# Mutating an antibody Fv against a histone family DNA-binding protein

The target is a histone family DNA-binding protein from Methylobacterium nodulans.

Target sequence: MVRAQLIQRIAELNPHLRPGVAEAVVRTILDRMGEALVQEERIALRGFGTFKTNARGARGHNPRTGEAVAVPARRDVRFRASTEMLHRLNDKVGGAAHPEAVSGADRRLRATC

Starting antibody Fv, numbered sequentially along each chain: VH: EVQLVESGGGLVQPGGSLRLSCAASGFTVGTSIMHWVRQAPGKGLEWVGLIFDFFGVKIYDPKFQDRATISADNSKNTAYLQMNSLRAEDTAVYYCAREELNALYYWGQGTLVTVSS VL: DIQMTQSPSSLSASVGDRVTITCRASRDVSKYLNWYQQKPGKAPKVLIYYASRLAEGVPSRFSGSGSGTDYTLTISSLQPEDFATYYCLQGYSEPDTFGQGTKVEIK

Computed backbone of the complex, before any changes:
């Protein structure tokens, strides 16, 4: 899903909201979140997750020799899903039953009763 | 009940400035889309711009962009239109309006600005 | 900017007549088009929003239709209180733009 599709979907679900304002609102939210992350502020969204900026040191290792090498310092954004979001993601995993048809080779019907 | 009352109009000389007020009751200005519209005597309606203060959104007709500022003060539940470098063609009744249902649904009665040398 | 061309600029009609006013946009406005009535010395009043939806308290003799670039306001049976100037407004793409207005005079 791209920003334009999000804006379109928001406008469709909220026909009382003019499209130009819908776009401005989405842009403002994303810009504010970006600004917060650049300033290393944490973004905590109850029921969804947490975004934060991580910094790694300017160090690495040569995988062939084990020697330390200079790697440029980089900042990255990390997302950690809330407990509620993880529950939603995994709700469907435990519901499917695997057919035991192949393993049924060990199931022998006795001819007797 | 929704009400909008404009004020701050009057006589100004060319090159002058004015700040118009739109005092609101029955709703919260800061969480509404508020518009300014003007009408020169005997002429049609002309859109000036809007504010949606909660999200920091301000949008203007480009012809006013460099000399108009729309703002809101939520402690007074009031929207404002600041106009600078006024000209004779800025003589108009200025209305504020609250958007609802994607329309300018509620209007004030307007305030007259006369720019005369 | 989207230009709104309103037609006619004025008309005269008798009480009971069907009156039709059209508004053409230079580009698609996707039904984000409103109709306003304004009487002399008064603020405008919304009649129709989202092309065809009747605003609260507006008599059912008023109706709106259209899509894309072409929109119509209809008064099915003109009444003496309908003497006014009518404006369309697109709110699809800022700046919002009004039509130039249609003055309705009753003979």
């Amino acid at each position: 899903m791209v920003r334009a599709q999000l804006i379109q979907r928001i406008a469709e679900l909220n026909p009382h909201l003019r499209p130009g304002v819908a776009e401005a609102v989405v842009r403002t939210i994303l810009d504010r979140m970006g600004e917060a992350l650049v300033q290393e502020e944490r973004i905590a969204l109850r029921g969804f997750g947490t975004f934060k900026t991580n910094a790694r040191g300017a160090r690495g290792h040569n995988p062939r020799t084990g020697e330390a090498v200079a790697v440029p310092a980089r900042r990255d954004v990390r997302f950690r899903a809330s407990t509620e979001m993880l529950h939603r993601l995994n709700d469907k995993v435990g519901g499917a039953a695997h057919p035991e048809a192949v393993s049924g080779a060990d199931r022998r019907l006795r001819a007797t009763c | 009940e929704v009400q909008l009352v404009e004020s701050g109009g009057g006589l100004v000389q060319p090159g002058g400035s004015l700040r118009l007020s739109c005092a609101a009751s029955g709703f919260t200005v800061g969480t509404s889309i508020m518009h300014w519209v003007r009408q020169a005597p005997g002429k049609g309606l002309e859109w000036v711009g809007l504010i949606f203060d909660f999200f920091g959104v301000k949008i203007y007709d480009p012809k006013f962009q460099d000399r108009a500022t729309i703002s809101a003060d939520n402690s007074k539940n009031t929207a404002y239109l600041q106009m600078n470098s006024l000209r004779a063609e800025d003589t108009a009744v200025y209305y504020c309006a609250r958007e609802e249902l994607n329309a300018l649904y509620y209007w004030g009665q307007g305030t007259l600005v006369t720019v005369s040398s | 900017d989207i230009q709104m061309t309103q037609s006619p600029s004025s008309l005269s009609a008798s009480v009971g007549d069907r009156v039709t006013i059209t508004c053409r946009a230079s580009r698609d406005v996707s039904k984000y088009l409103n109709w306003y009535q304004q009487k002399p010395g008064k603020a405008p009043k919304v009649l129709i929003y989202y092309a065809s939806r009747l605003a609260e308290g507006v008599p059912s003799r008023f109706s709106g239709s259209g899509s894309g670039t072409d929109y119509t306001l209809t008064i099915s049976s003109l009444q003496p209180e309908d003497f006014a100037t009518y404006y369309c407004l697109q709110g699809y793409s800022e700046p919002d733009t009004f039509g130039q207005g249609t003055k309705v005079e009753i003979k």

All structures and binding effects here are computational predictions, not experimental measurements.

## CDR-H2, CDR-H3 and the light-chain loops

The starting design serves as the baseline. The first variant puts proline in place of heavy-chain Leu101 and serine in place of heavy-chain Asn102, both in CDR-H3. The baseline cannot be placed reliably on the target, so neither original residue has known contacts.

On assessment, the variant is predicted to perform much like the baseline. Its position is equally uncertain, and the mutations are not kept.

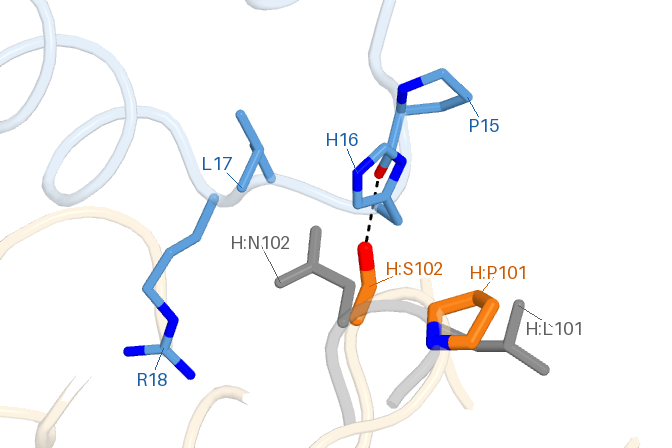
Heavy-chain Pro101 and Ser102 are shown with target Pro15 to Arg18, with old side chains gray, new ones orange and target residues blue. Throughout, dashed lines are the polar contacts of just the one model drawn; the text counts only contacts that most of the models share.

The next variant has phenylalanine in place of heavy-chain Leu50 in CDR-H2 and tyrosine in place of light-chain Gly91 in CDR-L3. The binder carrying these two rings is predicted to underperform the baseline. Both mutations add bulk, but without a dependable pose there is no way to identify a clash.

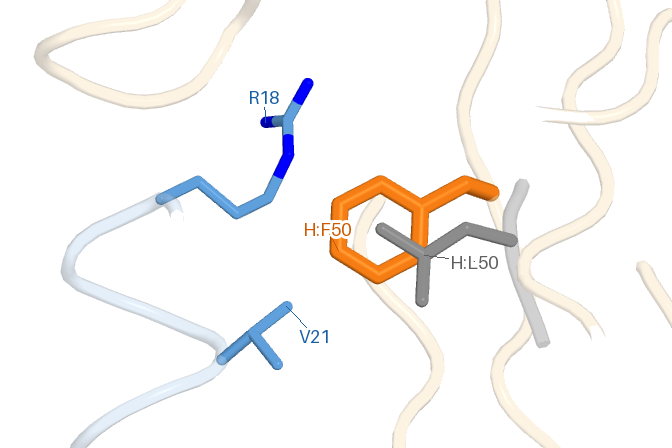
Phenylalanine in place of heavy-chain Leu50 is shown with target Arg18 and Val21.

Now take tyrosine in place of heavy-chain Leu50, with tryptophan in place of light-chain Tyr32 in CDR-L1. The modelled complex binds less tightly than the baseline, and its geometry remains unsettled. Both aromatic replacements for Leu50 accompany a decline, although either partner mutation could be responsible.

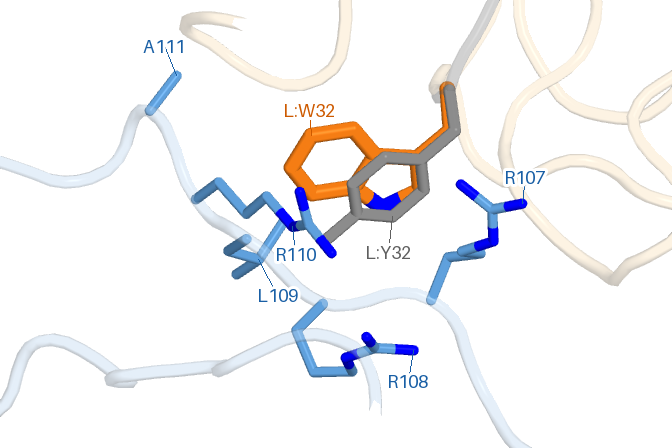
Tryptophan in place of light-chain Tyr32 is shown with target Arg107 to Ala111, the old binder laid onto the new pose.

Methionine in place of heavy-chain Phe52 trades a CDR-H2 ring for a flexible chain, while glutamine in place of heavy-chain Glu99 removes a charge from CDR-H3. Swapping these in is expected to leave a weaker binder. No trustworthy contacts emerge to explain why.

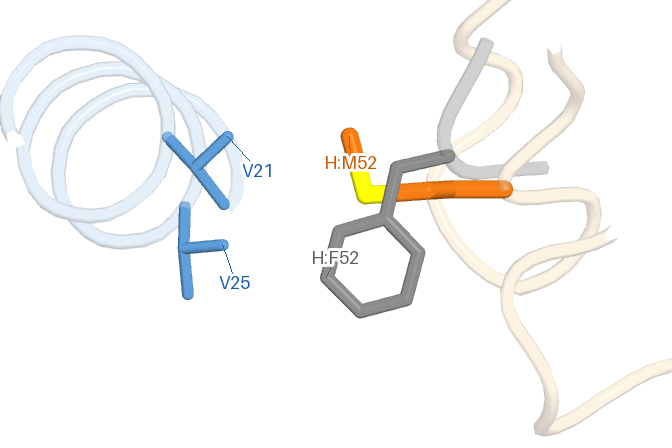
Methionine in place of heavy-chain Phe52 is shown with target Val21 and Val25.

Another variant combines arginine in place of heavy-chain Phe55 in CDR-H2 with tyrosine in place of light-chain Asp96 in CDR-L3. The pair is predicted to weaken binding. It makes the Fv more positive, but the pose is too doubtful to pin the loss on charge.

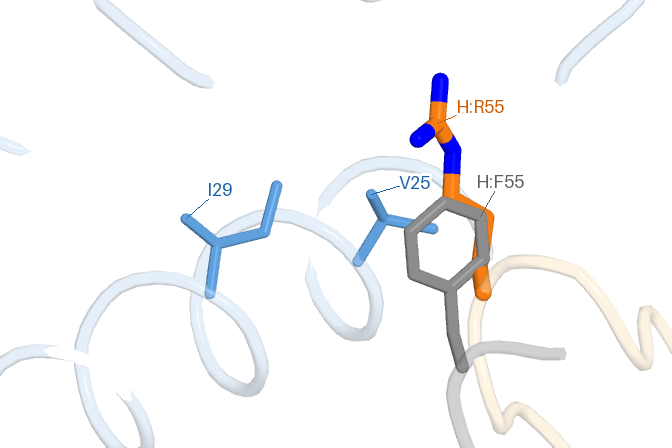
Arginine in place of heavy-chain Phe55 is shown with target Val25 and Ile29.

Glycine in place of heavy-chain Phe55 removes a side chain, and proline in place of heavy-chain Asn102 restricts the backbone. This binder is computed to perform about as the baseline does, and is set aside. A tie between two designs with unresolved poses says little about either position.

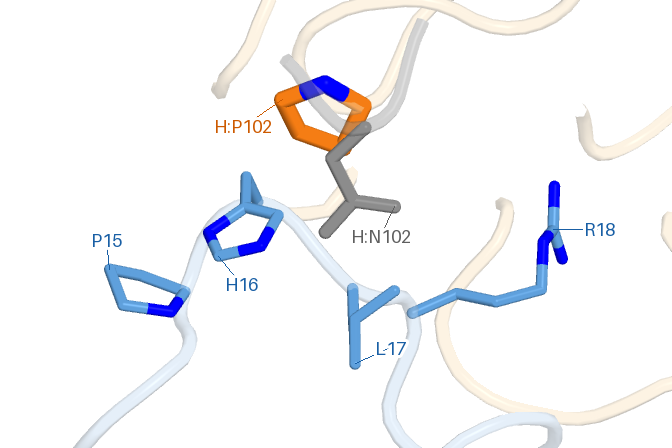
Proline in place of heavy-chain Asn102 is shown with target Pro15 to Arg18.

Within CDR-L3, consider tryptophan in place of light-chain Gly91 and lysine in place of light-chain Asp96. The binder carrying them is expected to fall short of the baseline. Added bulk and a reversed charge are both possible causes, and no reliable pose distinguishes them.

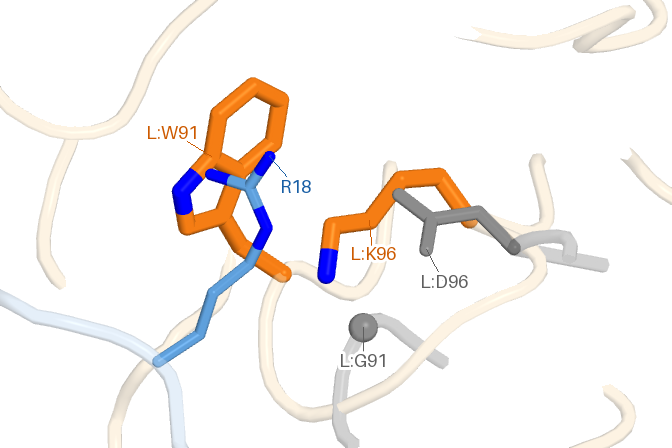
Light-chain Trp91 and Lys96 are shown with target Arg18.

Next come arginine in place of heavy-chain Phe52 and proline in place of light-chain Gly91. The complex is predicted to bind less tightly than the baseline. Again the Fv has no convincing position on the target, so the loss goes unexplained.

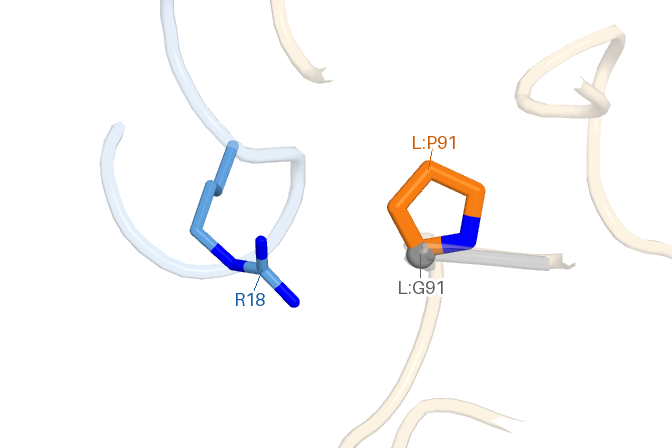
Proline in place of light-chain Gly91 is shown with target Arg18, the old binder laid onto the new pose.

The same two sites now receive tyrosine in place of heavy-chain Phe52 and isoleucine in place of light-chain Gly91. Swapping in this pair is expected to give a far stronger binder, and it becomes the baseline.

A defined pose appears. Heavy-chain Tyr52 packs against target Leu17, Val21 and Val25, while light-chain Ile91 rests against target Arg18. The valines lie one helical turn apart, forming a nonpolar surface that plausibly suits a ring. Phenylalanine also has a ring, however, and the contacts reveal no role for the added hydroxyl. This variant cannot apportion credit between the mutations.

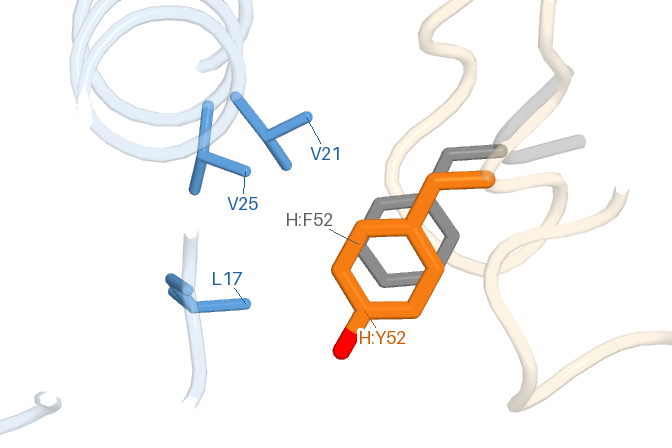
Tyrosine in place of heavy-chain Phe52 is shown with target Leu17, Val21 and Val25.

## Along the target helix

The following variant has tryptophan in place of heavy-chain Phe55 and alanine in place of light-chain Glu94. In the baseline, Phe55 touches target Val25, while Glu94, in CDR-L3, forms a salt bridge with target Arg18 and lies against Gly20.

These mutations are predicted to weaken binding. Trp55 keeps target Val25 and reaches Ile29, and light-chain Tyr32 gains contact with target Arg18. However, Ala94 makes no lasting contact, and heavy-chain Leu50 leaves target Val21. The lost salt bridge may outweigh the extra packing, though the tryptophan could itself be unfavorable.

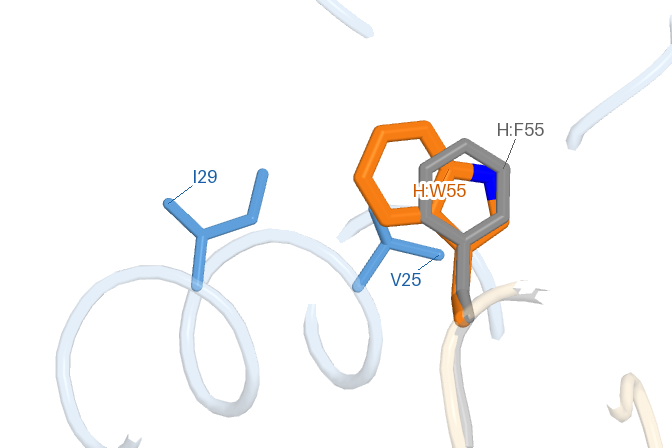
Tryptophan in place of heavy-chain Phe55 is shown with target Val25 and Ile29.

Heavy-chain Ile33, in CDR-H1, sits against target Val21. Phenylalanine in place of Ile33 is paired with glutamine in place of light-chain Glu94, the salt-bridge partner of target Arg18.

On assessment, the binder is predicted to fall far below the baseline, and it no longer has a dependable pose. A ring may be too large beside target Val21, and neutral glutamine cannot form a salt bridge. Either could contribute.

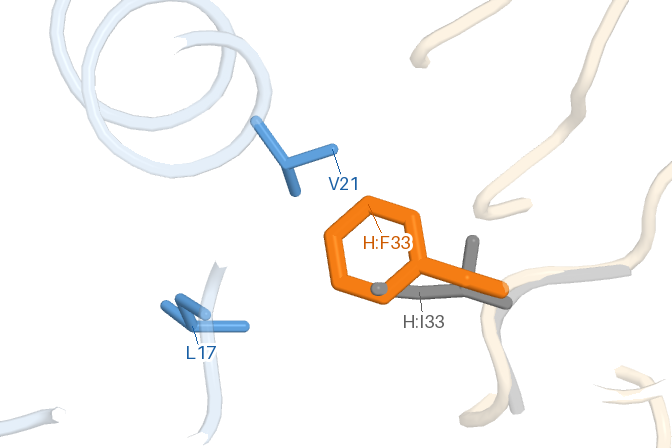
Phenylalanine in place of heavy-chain Ile33 is shown with target Leu17 and Val21, the variant laid onto the earlier design's pose.

Phenylalanine in place of heavy-chain Ile33 is next combined with isoleucine in place of heavy-chain Phe55, altering the residues that touch target Val21 and Val25, respectively.

The binder carrying both is expected to underperform the baseline by a wide margin, and its pose again becomes uncertain. Light-chain Glu94 is intact this time, so suspicion falls on the shared Phe33, although it is never tested alone.

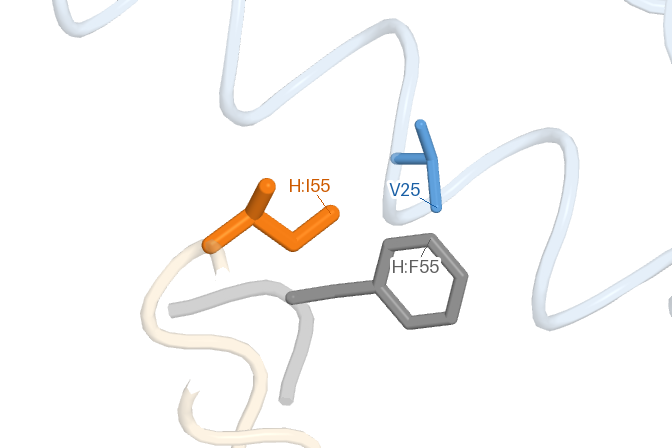
Isoleucine in place of heavy-chain Phe55 is shown with target Val25.

## Around the target loop and Pro19

This variant puts arginine in place of heavy-chain Gly30 in CDR-H1 and leucine in place of heavy-chain Asn102. Gly30 has no consistent contact, and Asn102 only grazes the target loop from Pro15 to Arg18.

The modelled complex binds more tightly than the baseline, and both mutations are carried forward. Leu102 packs against target Leu17 and Arg18, while Arg30 stays unengaged. Leucine probably suits the neighboring leucine and the arginine's hydrocarbon stem better than a polar amide does, but an indirect contribution from Arg30 remains possible.

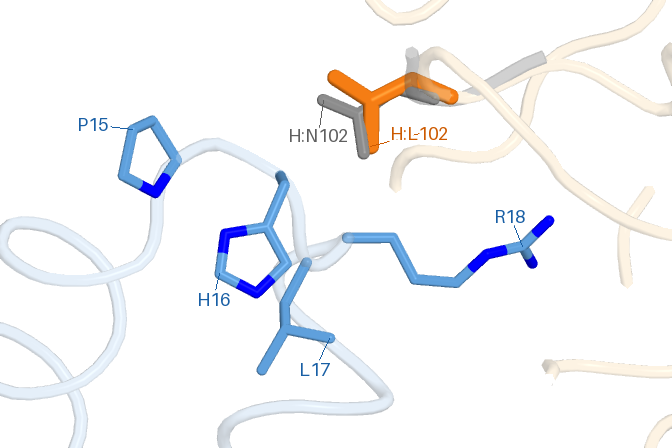
Leucine in place of heavy-chain Asn102 is shown with target Pro15 to Arg18.

Next are alanine in place of heavy-chain Glu100, which has no persistent target contact, and phenylalanine in place of light-chain Tyr92, which lies against target Pro19.

Swapping these in is expected to leave a roughly equally good binder, so the baseline stands. Ala100 is likewise unengaged, and Phe92 preserves the proline contact. Aromatic rings stack well on proline, and the hydroxyl here appears dispensable.

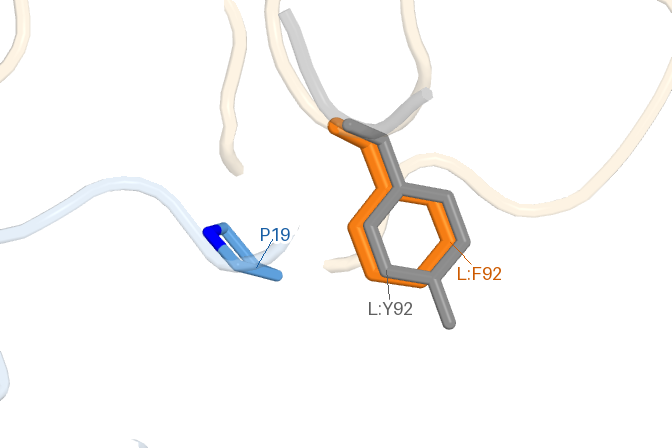
Phenylalanine in place of light-chain Tyr92 is shown with target Pro19.

Serine in place of heavy-chain Ile33 is combined with methionine in place of light-chain Tyr32. The original residues touch target Val21 and Pro19, respectively.

The pair is predicted to weaken binding greatly. Met32 still reaches target Pro19, but Ser33 makes no steady contact. Heavy-chain Leu50 and Tyr52 also lose target Val21, and heavy-chain Val57 loses target Val25. This suggests that Ile33 supports a whole nonpolar cluster, with serine too small and phenylalanine perhaps too large. Losing the light-chain ring may add to the cost.

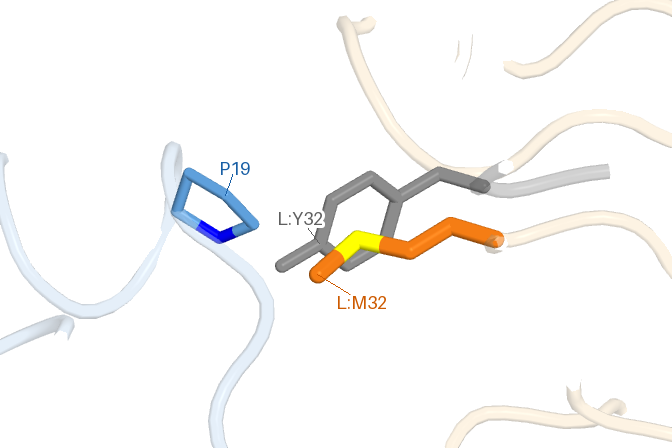
Methionine in place of light-chain Tyr32 is shown with target Pro19.

Threonine in place of light-chain Tyr32 and serine in place of light-chain Tyr92 change both rings that touch target Pro19.

This binder is computed to perform far worse than the baseline. Neither small residue holds a target contact. Both retain a hydroxyl, so the result points to the lost aromatic surface, without showing which ring matters more.

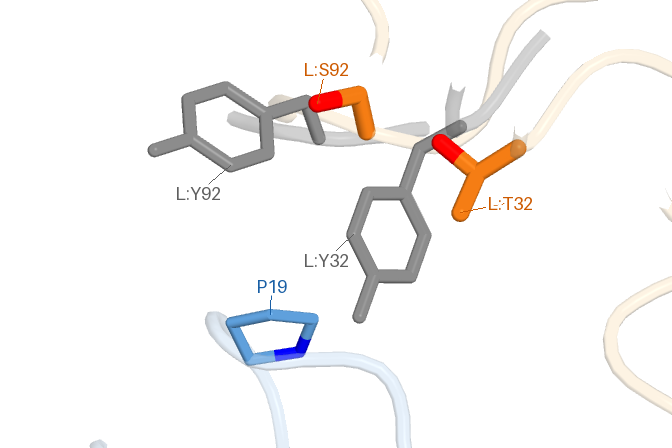
Light-chain Thr32 and Ser92 are shown with target Pro19.

## Beside target Arg18

Glycine in place of light-chain Ile91 restores the starting residue, and comes with leucine in place of light-chain Asp96. In the baseline, Ile91 packs against target Arg18 and Asp96 forms a salt bridge with it.

The binder carrying these mutations is predicted to outperform the baseline and takes its place. The Gly91 backbone hydrogen-bonds to target Arg18, and Leu96 packs against the same residue. Heavy-chain Glu99 and light-chain Tyr32 also gain packing with that arginine, and heavy-chain Ile59 meets target Ala24. Heavy-chain Leu50 loses target Arg18 and Val21.

Removing the isoleucine may let the arginine settle closer to the backbone, with nearby glutamates still balancing its charge. The two mutations are not separated, but Ile91 is evidently unnecessary in this setting.

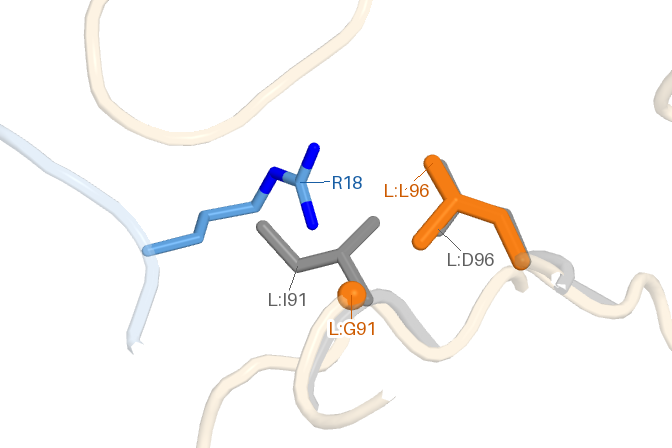
Light-chain Gly91 and Leu96 are shown with target Arg18.

Consider isoleucine in place of heavy-chain Val57 and arginine in place of heavy-chain Leu102. Val57 touches target Ala24 and Val25, while Leu102 now touches target His16, Leu17 and Arg18.

The complex is predicted to bind less tightly than the baseline, so neither mutation is kept. Ile57 retains the valine's contacts, but heavy-chain Ile59 loses target Ala24. Arg102 hydrogen-bonds to the backbone of target Pro15 and packs against Pro15, His16 and Arg18, giving up Leu17. The new bond may not repay the lost nonpolar packing and a positive charge beside target Arg18.

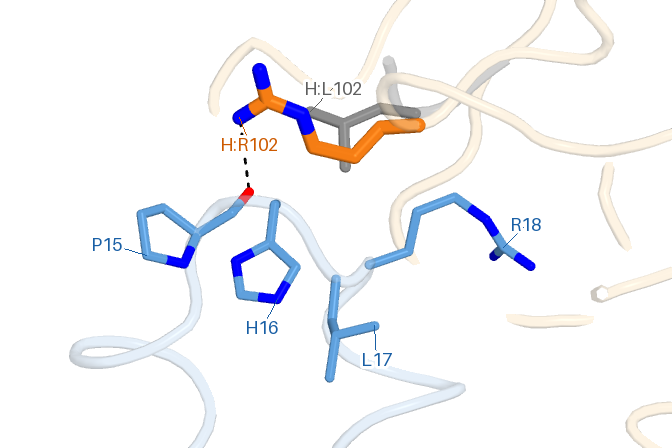
Arginine in place of heavy-chain Leu102 is shown with target Pro15 to Arg18.

## The whole interface

The best design carries heavy-chain Arg30, Tyr52 and Leu102 and light-chain Leu96, with light-chain position 91 back at glycine. It is predicted to bind far better than the starting design, although confidence in its interface is only moderate.

Final sequence: VH: EVQLVESGGGLVQPGGSLRLSCAASGFTVRTSIMHWVRQAPGKGLEWVGLIYDFFGVKIYDPKFQDRATISADNSKNTAYLQMNSLRAEDTAVYYCAREELLALYYWGQGTLVTVSS VL: DIQMTQSPSSLSASVGDRVTITCRASRDVSKYLNWYQQKPGKAPKVLIYYASRLAEGVPSRFSGSGSGTDYTLTISSLQPEDFATYYCLQGYSEPLTFGQGTKVEIK

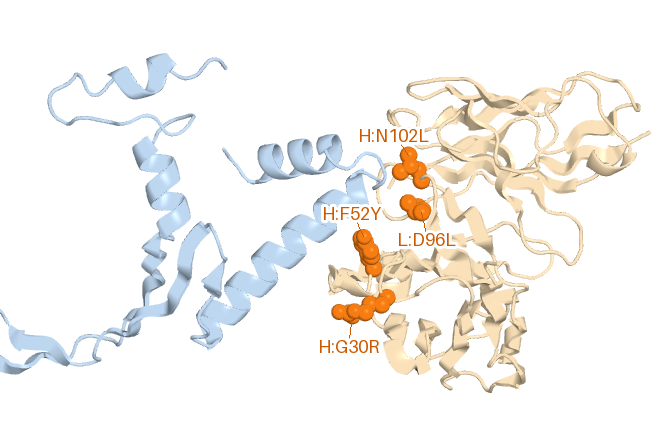
The final complex is shown with the target pale blue, the binder pale orange and side chains that differ from the start as orange spheres.

On the target helix, the predictions favor closely fitted nonpolar packing over Val21, Ala24 and Val25. Heavy-chain Ile33 supplies a medium branched side chain, Tyr52 and Phe55 supply rings, and Val57 and Ile59 extend the patch. Target Pro19 is best met by aromatic rings at light-chain positions 32 and 92, with tyrosine or phenylalanine serving at 92.

Around target Arg18, the predictions favor a mixture: salt bridges from heavy-chain Glu99 and light-chain Glu94, a backbone hydrogen bond from light-chain Gly91, and nonpolar packing from light-chain Leu96. Heavy-chain Leu102 adds cover over target His16, Leu17 and Arg18.

Because the mutations come in pairs, the cautions are inferences. The predictions argue against a ring or a small polar residue at heavy-chain position 33, stripping the rings from target Pro19, neutralizing light-chain Glu94, and placing bulky rings at light-chain position 91 or positive charges beside target Arg18.